Side-chain chemistry of a minibinder against an adenine methyltransferase

The site considered here, on an adenine methyltransferase from Eubacteriales, is made mostly of loops, in which lysines and arginines lie among nonpolar side chains and backbone amides. Covering such a surface displaces water, so a binder must supply new partners for the polar groups while fitting the nonpolar ones. The structures and changes in binding described below all come from computation, and none has been measured.

Target: MQIDIFSTENKYNVIYADPPWKFGSKEVQKYGGKRFRPLEKVYSTEKSADMEQWDVKRIADENCAIFMWSTDAHIKEAVKLMEAWGFKYVTIAFIWAKTTKNGKQISNLGAWTMKNCEICLFGTKGTMLKYKKSNSVKQLFYAERREHSRKPNCVREFINELFGDIPKIELFAREEIDGWDSWGDEVGIFDAQGAVE

Starting design, an 83-residue helical minibinder: SLADRYEAYMEKFEDVVDSNQQQAALMIRFFIDEVGVRSIEEFERKVAEFLYYNNPSLTLEEIAFAVDWQAENGARERLREKQ

Predicted complex (target, then binder):
Amino acid sequence: MQIDIFSTENKYNVIYADPPWKFGSKEVQKYGGKRFRPLEKVYSTEKSADMEQWDVKRIADENCAIFMWSTDAHIKEAVKLMEAWGFKYVTIAFIWAKTTKNGKQISNLGAWTMKNCEICLFGTKGTMLKYKKSNSVKQLFYAERREHSRKPNCVREFINELFGDIPKIELFAREEIDGWDSWGDEVGIFDAQGAVE
Amino acid sequence: SLADRYEAYMEKFEDVVDSNQQQAALMIRFFIDEVGVRSIEEFERKVAEFLYYNNPSLTLEEIAFAVDWQAENGARERLREKQ
Repeated sequence: MQIDIFSTENKYNVIYADPPWKFGSKEVQKYGGKRFRPLEKVYSTEKSADMEQWDVKRIADENCAIFMWSTDAHIKEAVKLMEAWGFKYVTIAFIWAKTTKNGKQISNLGAWTMKNCEICLFGTKGTMLKYKKSNSVKQLFYAERREHSRKPNCVREFINELFGDIPKIELFAREEIDGWDSWGDEVGIFDAQGAVE
Repeated sequence: SLADRYEAYMEKFEDVVDSNQQQAALMIRFFIDEVGVRSIEEFERKVAEFLYYNNPSLTLEEIAFAVDWQAENGARERLREKQ
């Protein structure tokens, strides 16, 4: 169900989030010059600091786990964001090793190493160990890259296996999934464009 | 969109591209030959903007490095050849 997280009275034991990471105007100035001028018009404000002010702990149960996607560039910001939301960083829950349709490791552009994975961080508030339903969910998984920025659907299934049927919400959701509440400006965007009803 | 065009362009090579230099070379060809940028300044701006939106794992420092490398290791020469 689509939820307004700023007004709901619902409490969740699981929060799953893929925040829209952005650089601040000071970083753009430091590394920028004229080649980044189009980006400067977009980034006149601090985006991650704005999200740190959101009262996400209001929708968190006293016992709550957060799964938060990060980019390589924003790991520090992701840890800081979940801490501002009232969670302690614990570990990396998932590492997505991206593959082609043929199962080969992808090879995206990097400045140092080539980019081929994404990381989902794990944090907790209160006591989540008593809710664990599986001892077999693995950290590293392989899944095909399908489209830019879209995360693989299987991670929701891994979380469901780990914790069972406790209240769950996806933040910055781009689609609705059975068994999950959802919040985000882009909810339903893929349903209109490619789904067969 | 430009991202969809780039994706389609690169999909033909994603099983064989195995180095940052190969990625850079294909990006140079896409922006100069397919998009038709005509100056090094336009190339640098469009590539920087493209990497920012479509490779979110890069820092701004890494984007600047990649753009500078491409400018000096293929893009300037290709633009002169097209003139």

Each step applies several mutations to the reference, the best design so far, and is compared with it. Mutations always refer to the binder.

Step 1. The short version for S19M+L51V+E61R is that predicted binding is much worse. No reliable complex is modelled, so only the old contacts offer clues. In the binder, Ser19 in a loop grazes target Met114, Leu51 in helix 3 rests on target Leu109, and Glu61 in helix 4 lies against target Tyr31. Shortening the leucine may cost packing, and arginine may suit this basic surface poorly. The starting design remains the reference.

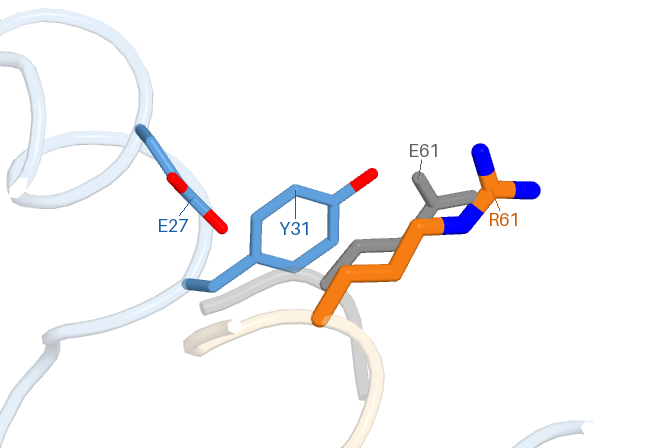
E61R near target Glu27 and Tyr31, with the old side chain in gray, the new one in orange and target residues in blue. Each close-up shows one of several predicted models, with close polar atoms joined by dashes; only those that persist from model to model count as bonds in the text.

Step 2. In the modelled complex, P56G+A64D+A66L enhances affinity. Both helix 4 alanines of the binder make only marginal contact, whereas Asp64 forms a salt bridge with target Arg35 and Leu66 packs against target Leu109, Gly110 and Ala111. In the preceding loop, Gly56 gives up the proline's packing on target Thr71 but keeps the backbone hydrogen bond. The paired charge and added nonpolar contact plausibly outweigh such losses. This variant becomes the reference.

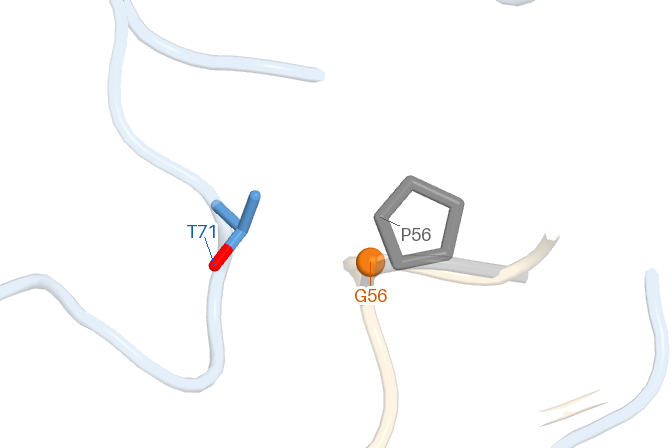
P56G beside target Thr71.

Step 3. The takeaway for S1G+Y53W+L66F is that predicted binding deteriorates. Binder position 1 stays clear of the target, and Phe66 meets the same residues as the leucine. In helix 3, binder Trp53 packs on target Lys22 and Tyr43, where the tyrosine has little contact. Elsewhere some contacts form, but binder Met27 leaves target Leu109 and binder Glu62 leaves target Trp112. The bulkier rings may unsettle the fit, and the mutations are discarded.

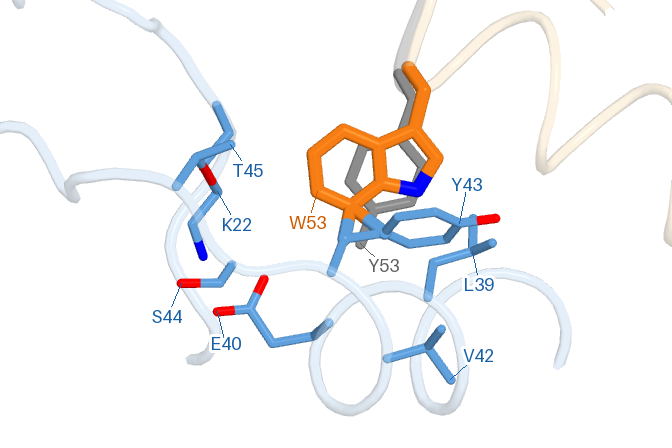
Y53W with target Lys22, Leu39, Glu40 and Val42 to Thr45.

Step 4. Built from the reference, R45I+D68E is predicted to be neither stronger nor weaker. Binder position 45, in helix 3, loses only a glancing contact with target Arg35. In helix 4, the longer Glu68 fails to keep the aspartate's salt bridge to that arginine. New hydrogen bonds from binder Val17 and Asp18, to target Lys104 and Ser107 respectively, may compensate. The reference stands.

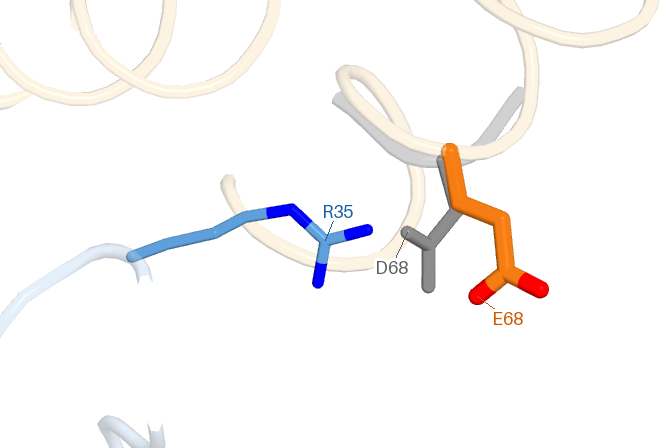
D68E beside target Arg35.

Step 5. Modelling S57D+L60D+D64E suggests far poorer binding, with no dependable pose. In the reference, the binder's loop residue Ser57 touches target Asp72 and Lys115, and its Leu60, in helix 4, nestles among target Phe23, Glu27, Val28, Tyr31 and Phe36. A carboxylate in that largely nonpolar setting is probably costly. Lengthening binder Asp64 could also disturb its bridge to target Arg35. None of the three is kept.

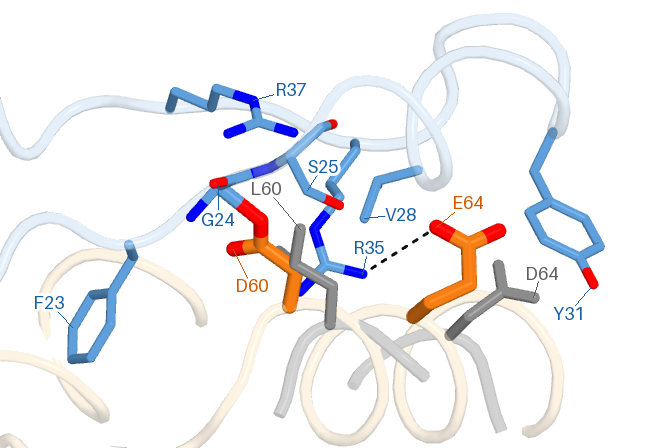
L60D and D64E with target Phe23, Gly24, Ser25, Val28, Tyr31, Arg35 and Arg37.

Step 6. For A48D+E49F, the short version is better predicted binding. In binder helix 3, Asp48 keeps the alanine's contact with target Arg35 but not with Phe36, while Phe49 trades packing on target Leu39 for a brush with Pro38. Binder Tyr52 gains target Val28, and binder Glu62 loses its bridge to target Lys115. These contacts do not explain the gain, although moving an acid next to an arginine may help. Both mutations enter the reference.

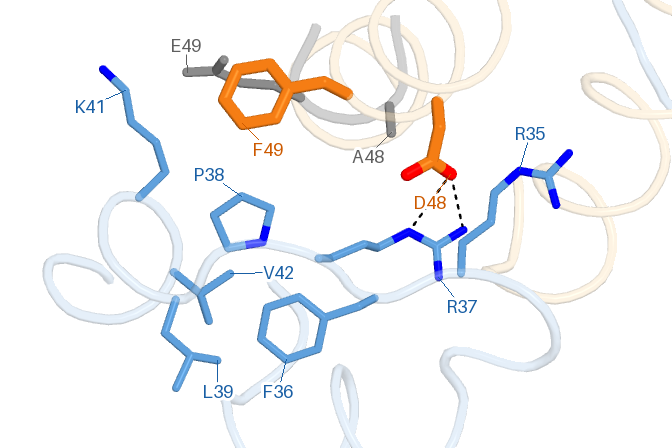
A48D and E49F with target Arg35 to Leu39, Lys41 and Val42.

Step 7. N20L+Q23M+L66W is computed to reduce affinity sharply, leaving no credible complex. In binder helix 2, Asn20 and Gln23 hydrogen-bond to the backbone of target Gly110 and Ser107 respectively, which leucine and methionine side chains cannot do. Tryptophan may also be too large where binder Leu66 meets target Leu109 to Ala111. The causes cannot be separated here, and the reference is retained.

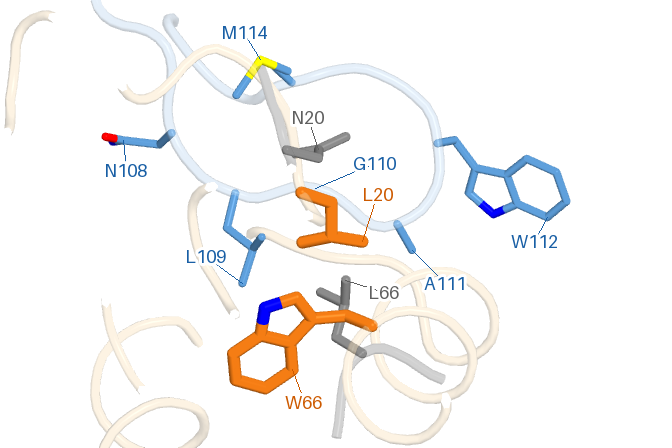
N20L and L66W, overlaid on the reference's pose, with target Asn108 to Trp112 and Met114.

Step 8. With D18T+E44L+L58M, expected binding deteriorates severely, and no pose is trustworthy. The old contacts give little explanation. The binder's loop residue Asp18 skims target Lys104, Ser107 and Met114, its Glu44 in helix 3 has no stable partner, and its loop residue Leu58 only brushes the region around target Leu109. Removing two acids may weaken attraction to the basic site. The variant is dropped.

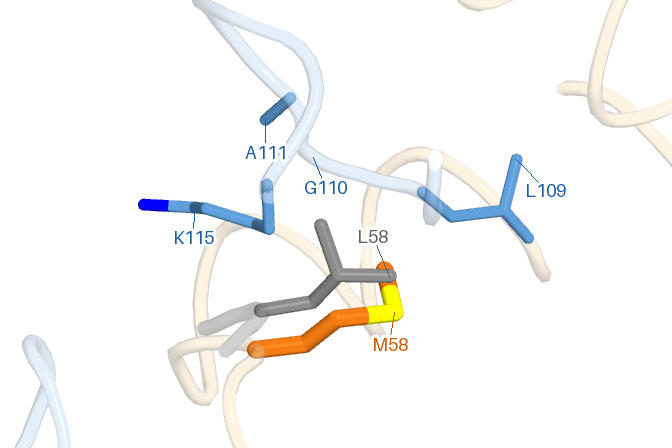
L58M near target Leu109, Gly110, Ala111 and Lys115.

Step 9. E7D+Q23M is modelled as about as strong a binder as the reference. In binder helix 1, the shorter Asp7 loses a salt bridge to target Arg145. Binder Met23 keeps contact with target Leu109 but gives up Asn108 and the hydrogen bond to Ser107. New contacts, from binder Val17 to target Ser107 and from binder Leu51 and Asn55 to target Leu109, may offset these losses. The reference is unchanged.

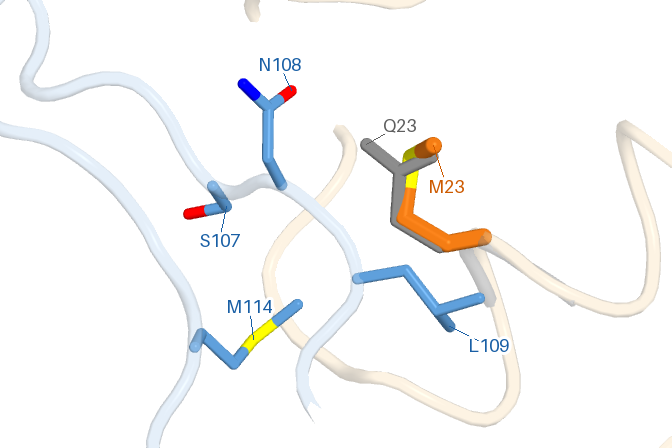
Q23M with target Ser107, Asn108, Leu109 and Met114.

Step 10. Calculation on N55D+L58F+Q70M suggests better predicted binding. Binder Phe58 packs on target Leu109 and Lys115, which the leucine only brushes. At the end of helix 3, binder Asp55 comes just within reach of target Lys22, while binder Met70 in helix 4 remains peripheral. Binder Asn20 leaves target Leu109 but gains a hydrogen bond to the Trp112 backbone, and binder Glu62 regains its bridge to target Lys115. The ring filling slack space is a plausible, unisolated cause. All three mutations are carried forward.

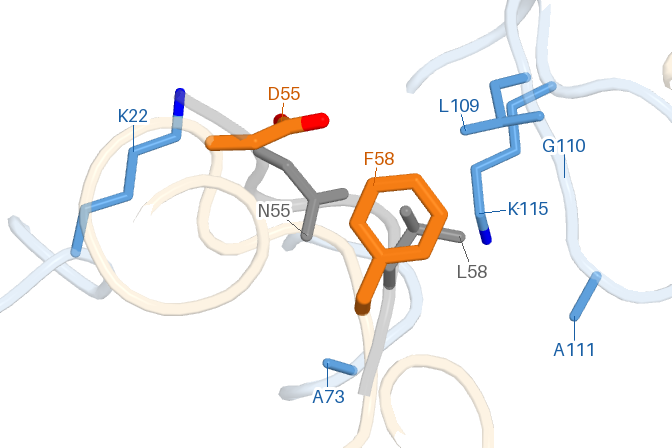
N55D and L58F with target Lys22, Ala73, Leu109 to Ala111 and Lys115.

Step 11. In short, E14K+Y53W is predicted to bind worse. In binder helix 1, Glu14 packs on target Thr100 and pairs with Arg145. Lysine does neither, presumably being repelled by the arginine, and the neighbouring binder Asp15 loses packing on target Thr100 and Asn102. Binder Tyr53, by now lying along target Phe23 to Ser25, gives way to a tryptophan that contacts target Gly24 and Lys22, hydrogen-bonding to the latter through the backbone. Neither mutation is retained.

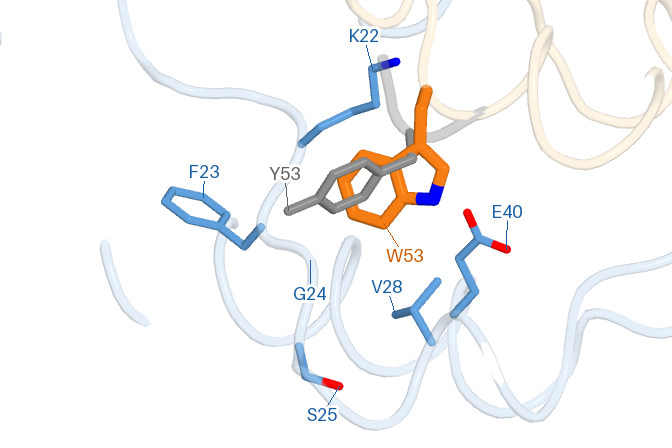
Y53W with target Lys22 to Ser25, Val28 and Glu40.

Step 12. In the predicted complex, E7D+Q23M+R38K is affinity-neutral. Binder Glu7 now only grazes target Glu147 and His148, so shortening it sacrifices little, and loop position 38 has no steady contact as either base. Binder Met23 loses the hydrogen bond to target Ser107 but still covers Asn108 and Leu109, which may be enough. The reference stays.

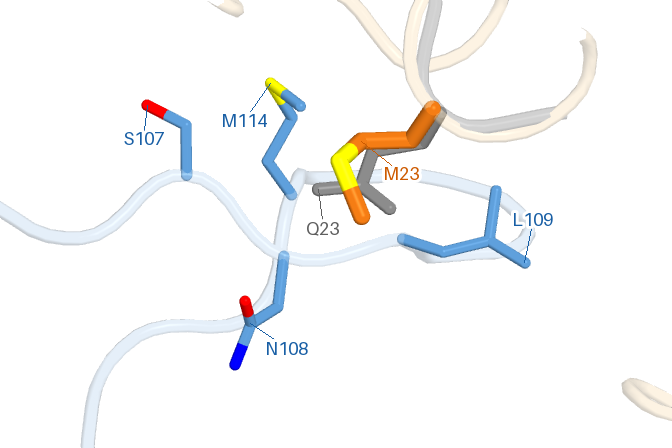
Q23M beside target Ser107 to Leu109 and Met114.

Step 13. The takeaway for E7K+Y53E+D64L is a steep fall in predicted binding, without a convincing pose. In the reference, binder Asp64 bridges both Arg35 and Arg37 of the target, a role leucine cannot fill. Binder Glu53 replaces the ring lying on target Phe23 to Ser25 with a charge, and Lys7 adds a positive charge at the rim. Any of these could contribute, and all are discarded.

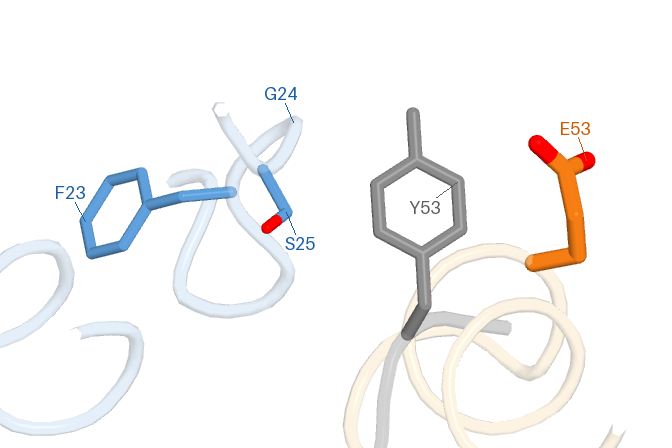
Y53E, overlaid on the reference's pose, with target Phe23, Gly24 and Ser25.

Step 14. A3L+Q23M+R38K is expected to bind neither more nor less strongly than the reference. In binder helix 1, Leu3 just reaches target Lys22 and Ser149, probably too lightly to matter, and Lys38 stays unengaged. Binder Met23 again packs without the hydrogen bond, while binder Asn20 recovers contact with target Leu109. Nothing is carried forward.

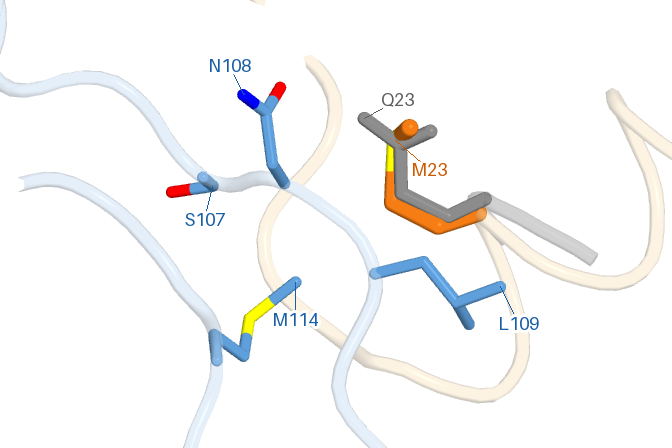
Q23M and the neighbouring target residues Ser107, Asn108, Leu109 and Met114.

Step 15. Modelling V17S+F49E+D55N suggests much poorer binding, with no reliable complex. The contacts do not account for this. The binder's loop residue Val17 and its Asp55 only graze target Ser107 and Lys22 respectively, and its Phe49 has no steady partner. Glu49 and Asn55 also occur in earlier designs that do adopt a pose, so the cause may be Ser17 or the changed context. The reference is kept.

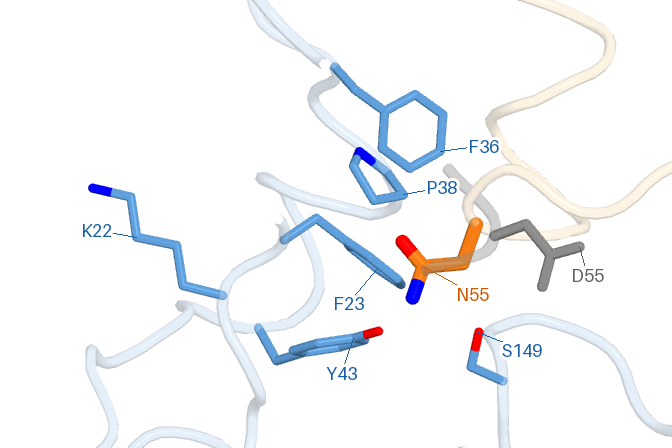
D55N with target Lys22, Phe23, Phe36, Pro38, Tyr43 and Ser149.

Step 16. For Q21E+Q23M+A71V, the short version is no change in predicted binding. Binder positions 21, in helix 2, and 71, in helix 4, make no stable target contact before or after. Binder Met23 exchanges the hydrogen bond for packing along target Ser107 to Leu109. Elsewhere, binder Gly56 gains a backbone hydrogen bond to target His74, while binder Tyr53 and Leu60 each lose some packing. The changes apparently cancel, and the reference stands.

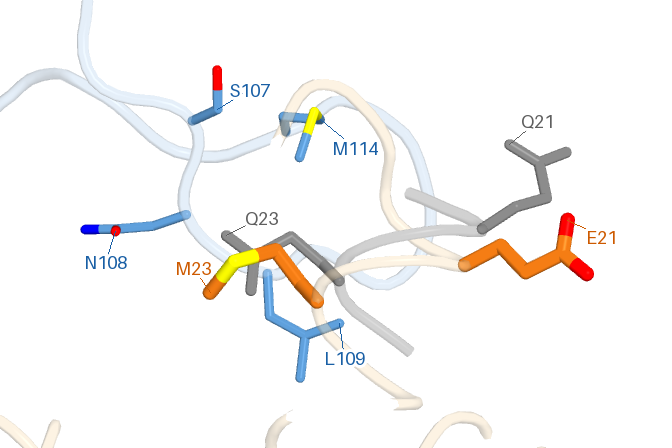
Q21E and Q23M with target Ser107 to Leu109 and Met114.

The best design is that of step 10, carrying A48D+E49F+N55D+P56G+L58F+A64D+A66L+Q70M. Its interface is modelled with confidence, and it is predicted to bind far better than the starting design.

Final design: SLADRYEAYMEKFEDVVDSNQQQAALMIRFFIDEVGVRSIEEFERKVDFFLYYNDGSFTLEEIDFLVDWMAENGARERLREKQ

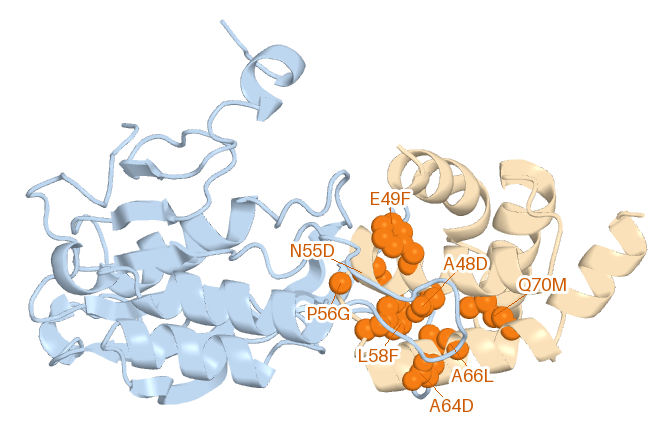
The whole final complex, with the target in pale blue, the binder in pale orange and side chains that differ from the start as orange spheres.

Because mutations are tested in groups, the preferences of single positions remain inferences. The predictions favor nonpolar cover for target Leu109 to Ala111, supplied by binder Met27, Phe58, Phe65 and Leu66. Beside this patch, they favor the amide of binder Asn20, which hydrogen-bonds to the backbone of target Gly110 and Trp112. Binder position 23 accepts glutamine or methionine, and binder Tyr53 lies along target Phe23 to Ser25.

They also favor acids placed against the target's bases. Binder Asp64 pairs with target Arg35 and Arg37, supported by binder Glu44, Asp48 and Asp68 around target Lys34 to Arg37. Binder Glu62 pairs with target Lys115 and binder Glu14 with target Arg145, while binder Asp15 hydrogen-bonds to target Thr100 and Asn102.

The predictions disfavor variants that reverse the charge at binder position 14 or 61, replace Asp64 or Asn20, put an acid at 53 or 60, or bring tryptophan to 53 or an aromatic ring to 66. Mutations at the binder's fringe, such as positions 3, 21, 38 and 71, bring no predicted gain in the combinations tried.